# Designing an antibody against ribonuclease VapC

This site on ribonuclease VapC from Coriobacteriaceae poses a problem of mixed chemistry. Aspartates and arginines lie among alanines and leucines, so a binder has to cover nonpolar surface while accommodating charges of both signs.

Target sequence: MGNAPSLLLDTNVWVDLYDGNRPLHLRAQALLTRAIERDAAIFYAVPTLKDLYYLLSRSLKHRARAEHESLRKEDAVSAESIAWACVENMQDIAAPVAVDLSDVWLAGTYRELHRDFEDNLVAAAATRCGADILVTNDEQFLRHCPVRAMDVADTLAYLGLSAYR

Starting antibody Fv: VH: QVQLVQSGAEVKKPGASVKVSCKAFGYIFTDYVIHWVRQAPGQGLEWVGWILTDFPITRYAQKFQGRVTMTRDTSISTAYMELSRLRSDDTAVYYCARILNPDIGGFASWGQGTMVTVSS VL: DIQMTQSPSSVSASVGDRVTIACQASQYIFNELNWYQQRPGKAPQLLIYKASNLQSGVPSRFSGSGSGTDFTLTINSLQPEDFATYYCQQNSNMHSTFGGGTKLEIK

Co-folded model of the target and the binder:
């Protein structure tokens, strides 16, 4: 009977989900759980996979260097293996949005409102898939987003407005 | 039928605190956000904030940040709004509200209101 | 916070008149604008949601229009029960704000 909203998650929300040491990790988990419970579609822009891999592997390698005073070979292999697993899991739980040159052009049209190219590419992806909400914790993106955007806390509250009750 | 029943009127002195309750009936309390809205005598509606009922997350209007605390007790399907360091311009009727249906998105269900009077 | 500017603040009209109330948002709110009617001593009642959709049980003489920043509530052929205060509200970002209200009085 009800129409669950569709969400496109920004890169930093995905990183929060997969990195348990980030301050917003638990909120990202709550969002995913609530979205699944409400049967809300979850999207990502395909380039976000590359960003997730890079950011997670970098974070894990940085932590290993701080812990061991150097980056050991087994630490690097482990970080990369974990990043691969997260990328695979993300593909299992969410739907991709293809990005091509038309999305780059659309991102360019957003430049007067918001100067960040990567954010605008994510906004273009949200436009392409017709997402109801682009989810980001970035305050600048929230203020200057060409599509309807919410942070994770507001999205959790919004999903409590779901037709599924 | 959705129903929100609020605690009774309160009279407070400046500097005190007040805690208003809102008990929910006719639906699954943890499925919906509770909003709080106030109205000073002869004035318009002013949004105070919301509380998520299944996870302890709140959002407050900037004007109330630092003075308002929203809580809930899921075992009795009740939300609370506490306003501290009261002053005379906090005199208002305080309402709790929720949406009826996500497709609607407006506040279709309201409590009866709780008058809070702040006077010396 | 998104500011909602509502005009006029009051209007006097007769039964049978057509009344239009305006609401302007300080920034783009898509179609996330609601209208409420409030009678004295009562909680507000939802009339219009998402700019133009009538809430169940609301008479068809009420209509809403607009998108983006400029919105309008129209009451065609006023009835005695329509003399009340009307509020617009945005909830586009879950940080809801209300307009200042429009008191509709009998002439």
């Amino acid at each position: 009977m009800g129409n669950a909203p569709s969400l496109l998650l920004d890169t930093n929300v995905w990183v929060d989900l997969y990195d348990g040491n980030r301050p917003l990790h638990l909120r990202a988990q709550a969002l995913l759980t609530r979205a699944i419970e409400r049967d809300a579609a979850i999207f990502y822009a395909v380039p976000t996979l590359k960003d997730l891999y890079y950011l997670l592997s970098r974070s894990l390698k940085h932590r290993a260097r701080a812990e061991h005073e150097s980056l050991r070979k087994e630490d690097a292999v482990s970080a990369e293996s974990i990043a691969w697993a997260c990328v695979e899991n993300m593909q299992d739980i969410a739907a991709p949005v293809a990005v091509d040159l038309s999305d780059v052009w659309l991102a360019g049209t957003y430049r007067e409102l918001h100067r960040d190219f990567e954010d605008n590419l994510v906004a273009a992806a949200a436009t392409r898939c017709g997402a109801d909400i682009l989810v980001t914790n970035d305050e600048q993106f929230l203020r200057h987003c060409p599509v309807r955007a919410m942070d994770v806390a507001d999205t959790l509250a919004y999903l409590g407005l779901s037709a599924y009750r | 039928q959705v129903q929100l029943v609020q605690s009774g009127a309160e009279v407070k002195k400046p500097g005190a605190s007040v805690k208003v309750s809102c008990k929910a009936f006719g639906y699954i309390f943890t499925d919906y956000v509770i909003h709080w809205v106030r109205q000073a005598p002869g004035q318009g509606l002013e949004w105070v904030g919301w509380i998520l009922t299944d996870f302890p997350i709140t959002r407050y209007a900037q004007k109330f940040q630092g003075r308002v605390t929203m809580t809930r007790d899921t075992s009795i399907s009740t939300a609370y709004m506490e306003l501290s360091r009261l002053r005379s311009d906090d005199t208002a009727v305080y309402y709790c509200a929720r949406i009826l249906n996500p497709d609607i998105g407006g506040f279709a269900s309201w409590g009866q209101g709780t008058m809070v009077t702040v006077s010396s | 916070d998104i500011q909602m500017t509502q005009s006029p603040s009051s209007v006097s009209a007769s039964v049978g008149d057509r009344v239009t109330i305006a609401c302007q948002a300080s920034q783009y709110i898509f179609n996330e604008l609601n209208w409420y009617q409030q009678r004295p001593g009562k909680a507000p009642q939802l009339l219009i949601y998402k700019a133009s959709n009538l809430q169940s049980g609301v008479p068809s003489r009420f209509s809403g229009s607009g998108s983006g920043t400029d919105f309008t509530l129209t009451i065609n052929s006023l009835q005695p029960e329509d003399f009340a205060t009307y509020y617009c509200q945005q909830n586009s970002n879950m940080h809801s704000t209300f307009g200042g209200g429009t008191k509709l009085e009998i002439k």

All structures and outcomes here are computed predictions, and none has been checked by experiment. Binder residues are marked HC (heavy chain) or LC (light chain), unmarked residues are the target's, and numbering is sequential along each chain. Each round edits the incumbent, the best design so far.

## Across the binding loops

Q: In round 1, what do HC L52I, HC R59M and LC F30L do?

A: The modelled interaction gets much weaker. Beforehand, HC L52 rests on L156, HC R59 forms salt bridges with D151 and D154, and LC F30 lies against V147 and R148. The variant cannot be placed reliably, so lost charge pairing is only one possible cause.

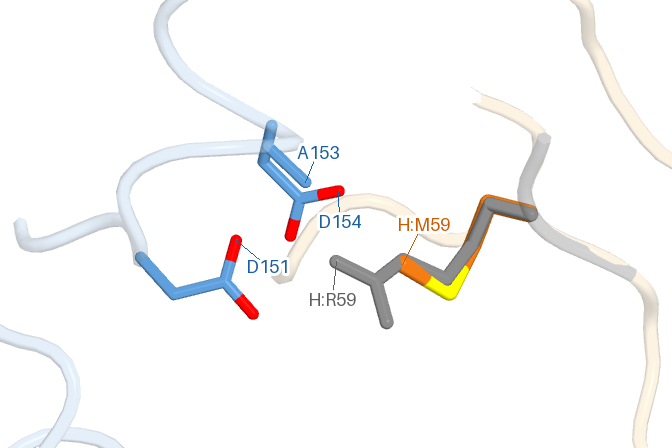
HC R59M laid onto the earlier pose near D151, A153 and D154, with the old side chain gray, the new one orange and target residues blue. Dashes in these pictures mark polar contacts in a single prediction; the discussion ignores those that don't recur across predictions.

Q: What about HC V33K, HC I57A and HC P102K in round 2?

A: The predicted effect is strongly negative, with no dependable pose. Originally HC V33 contacts A157, HC I57 meets R27 and A153, and HC P102 meets L161 and S162. Lysines may be poor substitutes at these largely nonpolar contacts.

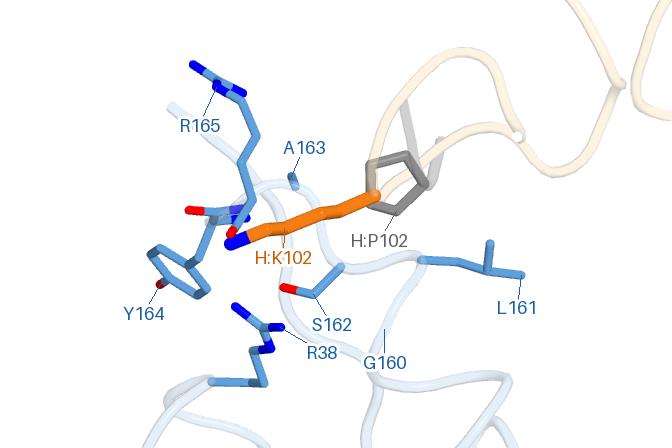
HC P102K laid onto the earlier pose, near R38 and G160 to R165.

Q: How does round 3 fare with HC D31Y, LC N91Y and LC H95K?

A: The modelled interface deteriorates sharply. The edits replace HC D31's salt bridge to R38, LC N91's faint contact with R148 and LC H95's hydrogen bond to D154. The new pose is too uncertain to assign blame.

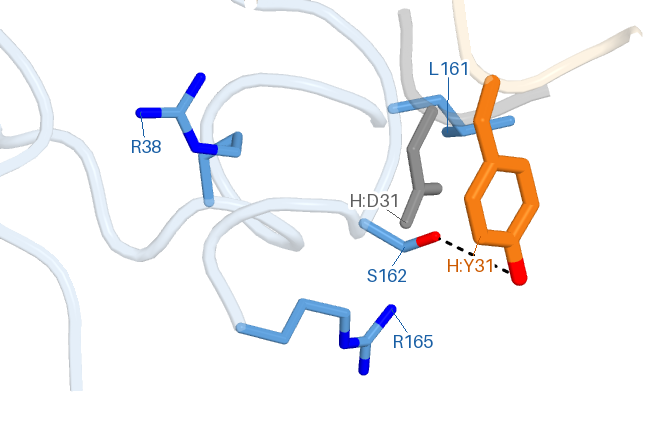
HC D31Y near R38, L161, S162 and R165.

Q: What does LC H95R do in round 4?

A: The modelled interaction gets much stronger, and this variant becomes the incumbent. Histidine at this CDR-L3 position hydrogen-bonds to D154, whereas arginine forms salt bridges with both D151 and D154. Its greater reach and stable positive charge probably suit the acidic pair.

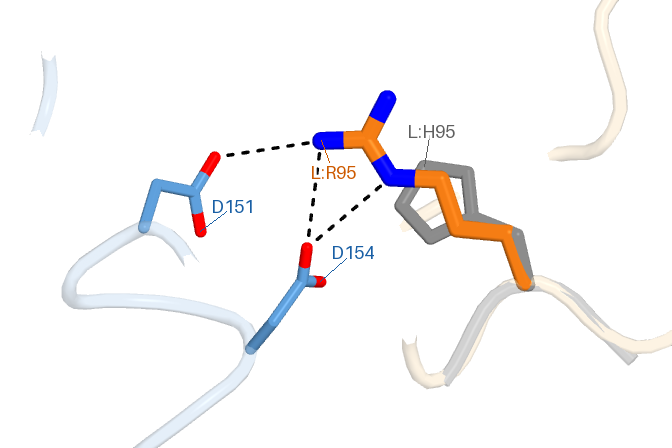
LC H95R beside D151 and D154.

## The target's tail and neighbouring surfaces

Q: What follows from HC I57E, HC N101D and HC P102I in round 5?

A: The predicted effect is about neutral, so the incumbent stays. HC E57 keeps the packing against R27 and adds a salt bridge. HC 101, previously without steady contact, grazes L161, and HC 102 moves from Y158 and L159 to P5, Y158 and L161. These gains may be offset by losing the incumbent's backbone hydrogen bond between HC D31 and L161.

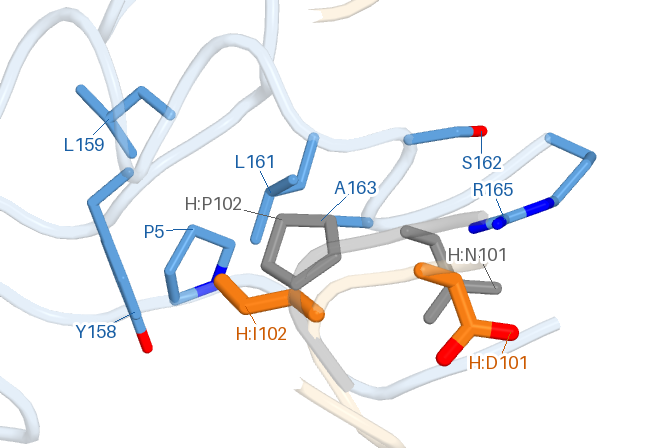
HC P102I and HC N101D near P5, Y158, L159 and L161.

Q: Round 6 combines HC D103N, LC F30L and LC R95S. What happens?

A: The modelled interface deteriorates greatly, and the pose shifts. LC S95 loses the bridges to D151 and D154, LC E32 its bridge to R148, and HC D31 its hold on L161. LC L30 adds P146 to the existing packing, while HC 103 trades faint contacts with G2 and Y164 for R148 and Y158. The lost charge pairs plausibly dominate.

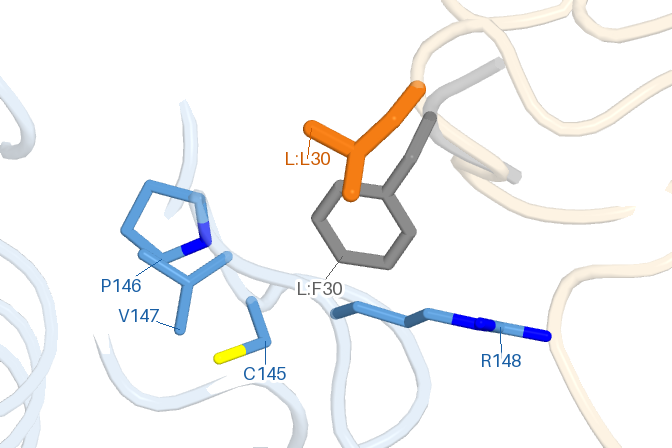
LC F30L near C145 to R148, with the old binder laid onto the new pose.

Q: What do HC D31I, HC D54I and HC D103A bring in round 7?

A: A large negative effect is predicted, and no reliable pose emerges. In the incumbent, HC D31 holds L161, HC D54 pairs with R34, and HC D103 brushes G2 and Y164. Removing these acids may spoil the match with nearby target arginines.

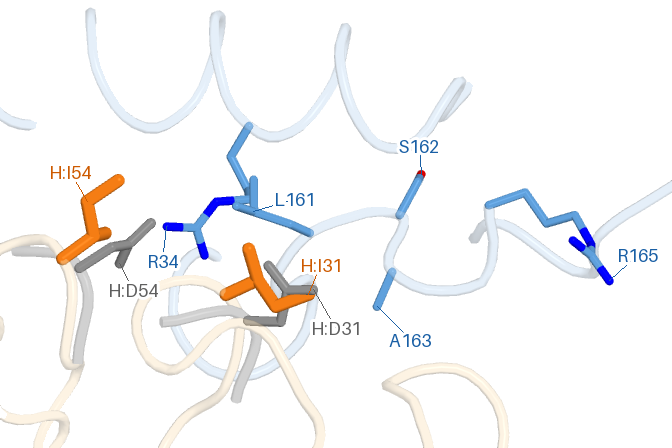
HC D31I and HC D54I near R34, L161 and R165.

## Around the R148 loop and the aspartates

Q: How do HC L52M, LC S92E and LC N93Y fare in round 8?

A: The modelled interaction becomes far weaker. HC M52 extends the packing from L156 to A157, and LC Y93 exchanges a marginal D154 contact for A149 packing and a hydrogen bond to L142's backbone. However, LC E92 loses the backbone hydrogen bond to R148, and LC M94 leaves M150. Disturbing CDR-L3 may cost more than the additions return.

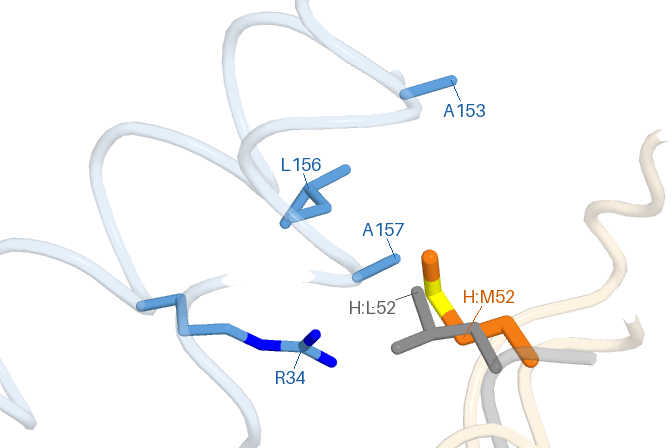
HC L52M near R34, A153, L156 and A157.

Q: What does LC R95S do alone in round 9?

A: Its predicted effect is strongly negative. Short, neutral serine makes no steady contact where arginine bridged D151 and D154. Packing against L161 passes from HC D31 to HC Y32, HC I99 and HC P102, apparently without compensating.

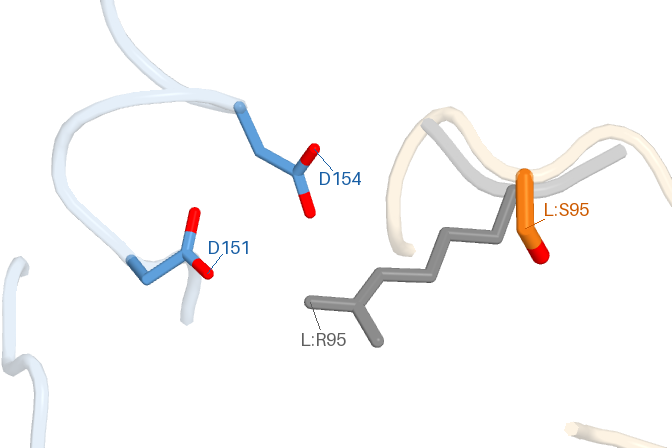
LC R95S beside D151 and D154.

Q: And LC F30I in round 10?

A: The modelled interface deteriorates. Phenylalanine in CDR-L1 covers V147 and R148, but isoleucine only skims R148. The shorter, branched side chain probably cannot span the same surface.

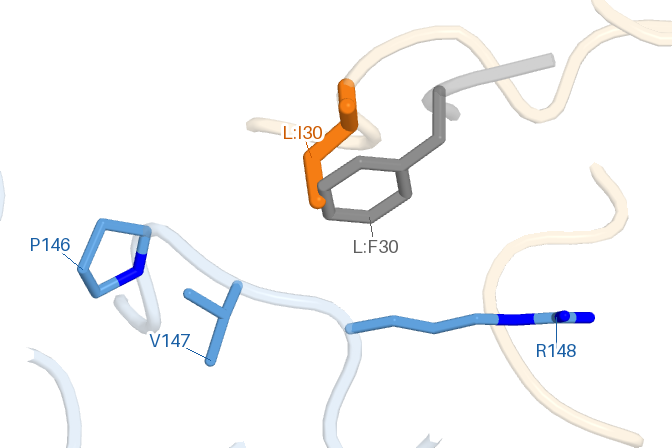
LC F30I near P146, V147 and R148.

Q: What comes of HC F55N, HC L100F and LC R95Y in round 11?

A: The modelled interaction gets weaker. HC 55 loses its packing against A30, and HC 100 has no steady contact before or after. LC Y95 merely grazes D154, so the missing salt bridges are a likely contributor.

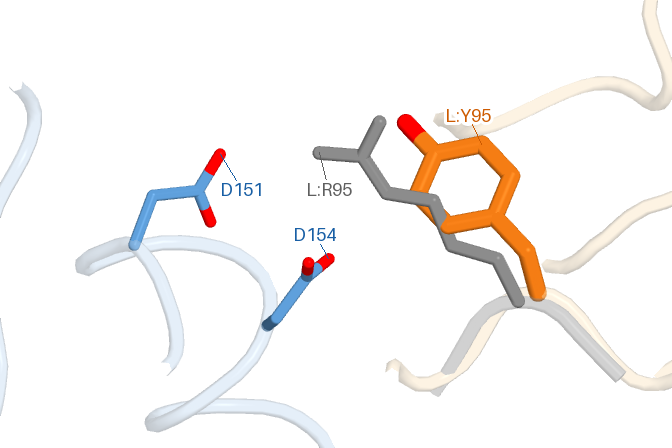
LC R95Y beside D151 and D154.

Q: What does HC R59I do in round 12?

A: The predicted effect is severely negative, leaving no trustworthy pose. This CDR-H2 arginine pairs with D151 and D154. Isoleucine offers neither charge nor side-chain hydrogen bonds, which probably explains the result.

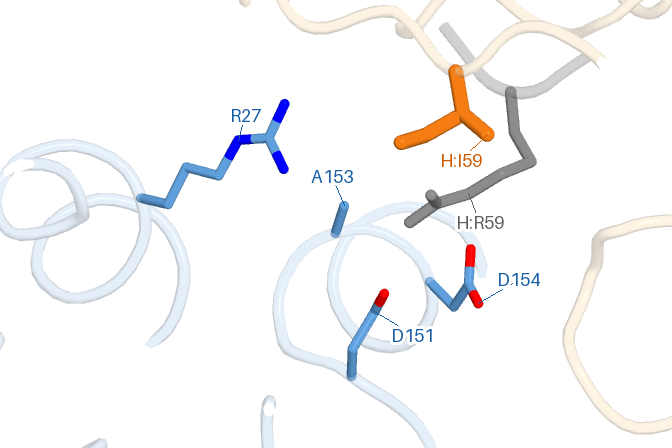
HC R59I near R27, D151, A153 and D154.

Q: How does LC N93K fare in round 13?

A: The modelled interaction weakens. Asparagine lightly touches D154, whereas lysine hydrogen-bonds to L142's backbone. Although the heavy chain gains some packing, R148 loses its backbone hydrogen bond with LC S92 and its packing with LC E32. As in round 8, reaching toward L142 may unsettle the hold on R148.

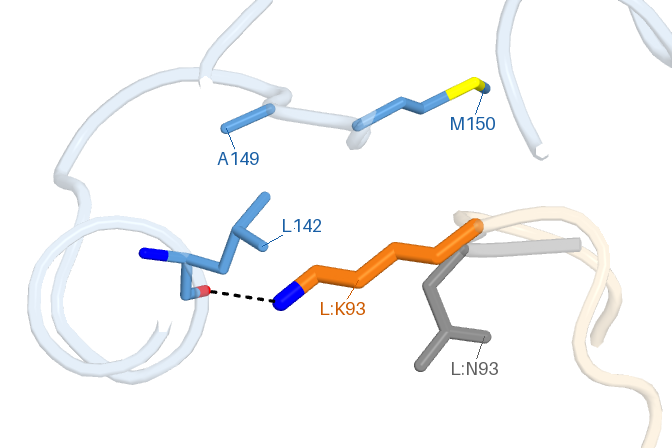
LC N93K near L142, A149 and M150.

Q: What about HC R59H in round 14?

A: The modelled interface deteriorates markedly. Salt bridges to both aspartates give way to a hydrogen bond with D154, and HC D31 releases L161. Histidine seems too short and too weakly charged to replace arginine.

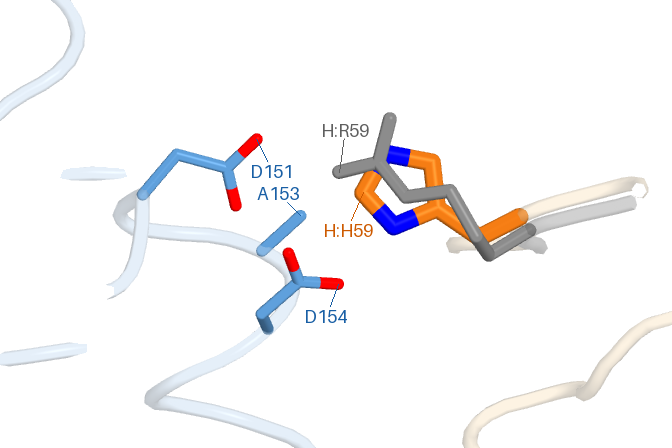
HC R59H near D151, A153 and D154.

Q: And HC R59Y in round 15?

A: The modelled interaction gets much weaker. Tyrosine makes no lasting contact in place of the salt bridges, and HC D31 again releases L161. Bulk and a hydroxyl apparently cannot substitute for charge.

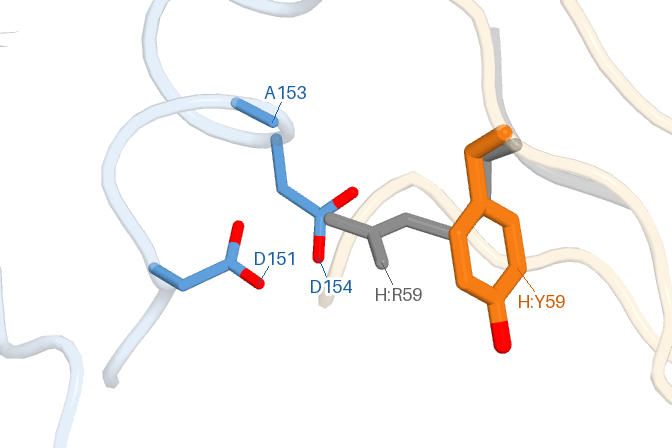
HC R59Y near D151, A153 and D154.

Q: What does LC N91Q do in round 16?

A: The modelled interface is essentially unchanged, and the edit is not kept. A faint contact with R148 becomes a backbone hydrogen bond, and LC R95 gains packing against D154. The contacts do not explain the lack of benefit.

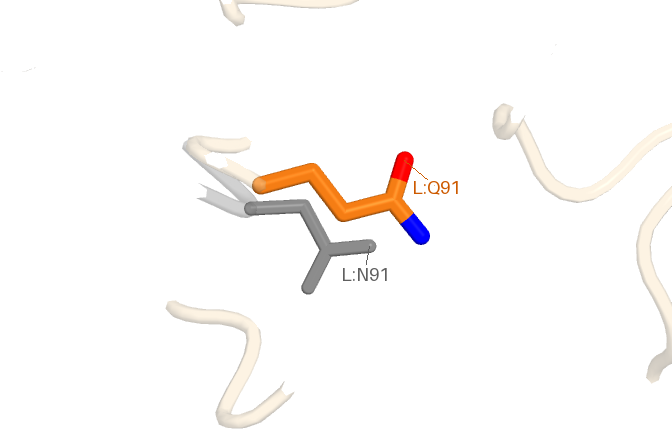
LC N91Q, with no target residue close enough to be drawn.

Q: Round 17 combines LC F30Q, LC S92Y and LC S96L. What happens?

A: The modelled interface improves, and all three edits enter the incumbent. LC Y92 keeps the backbone hydrogen bond to R148 and also packs against it. LC Q30 gives up phenylalanine's packing and only brushes R148, LC 96 still has no steady contact, and HC P102 gains contact with R38. Tyrosine may replace the aromatic cover lost at LC 30, but no variant isolates its contribution.

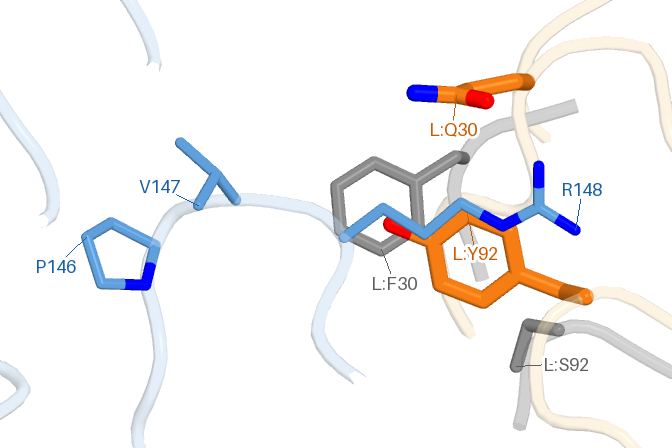
LC S92Y and LC F30Q near P146, V147 and R148.

## The whole interface

The best design comes from round 17 and carries LC F30Q, LC S92Y, LC H95R and LC S96L. Its modelled interaction is much stronger than the starting design's, with moderate confidence in the predicted interface.

Final design: VH: QVQLVQSGAEVKKPGASVKVSCKAFGYIFTDYVIHWVRQAPGQGLEWVGWILTDFPITRYAQKFQGRVTMTRDTSISTAYMELSRLRSDDTAVYYCARILNPDIGGFASWGQGTMVTVSS VL: DIQMTQSPSSVSASVGDRVTIACQASQYIQNELNWYQQRPGKAPQLLIYKASNLQSGVPSRFSGSGSGTDFTLTINSLQPEDFATYYCQQNYNMRLTFGGGTKLEIK

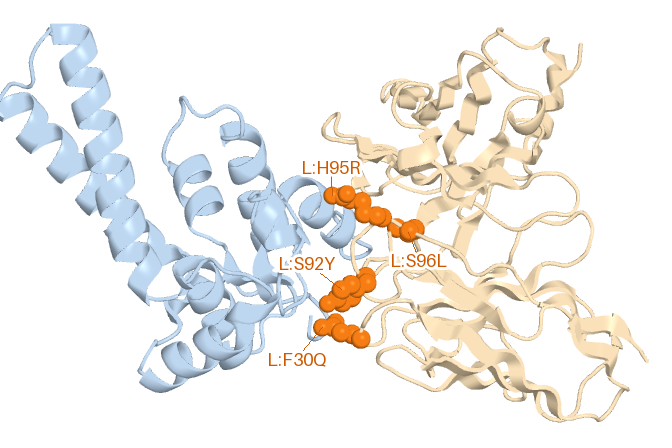
The final complex, with the target pale blue, the binder pale orange and side chains that differ from the start as orange spheres.

Above all, the predictions favor arginines at HC 59 and LC 95, each pairing with D151 and D154. Around R148, they favor an acid at LC 32, a backbone hydrogen bond from LC 92 and probably an aromatic side chain at LC 30 or LC 92.

The best model also keeps nonpolar HC V33, HC W50, HC L52 and LC M94 around A157, and pairs the acids HC D54 and HC D103 with R34 and R38. None of these was tested alone.

The predictions argue against shorter or neutral replacements for either arginine, and against long side chains at LC 93 that reach L142 as contacts with R148 are lost.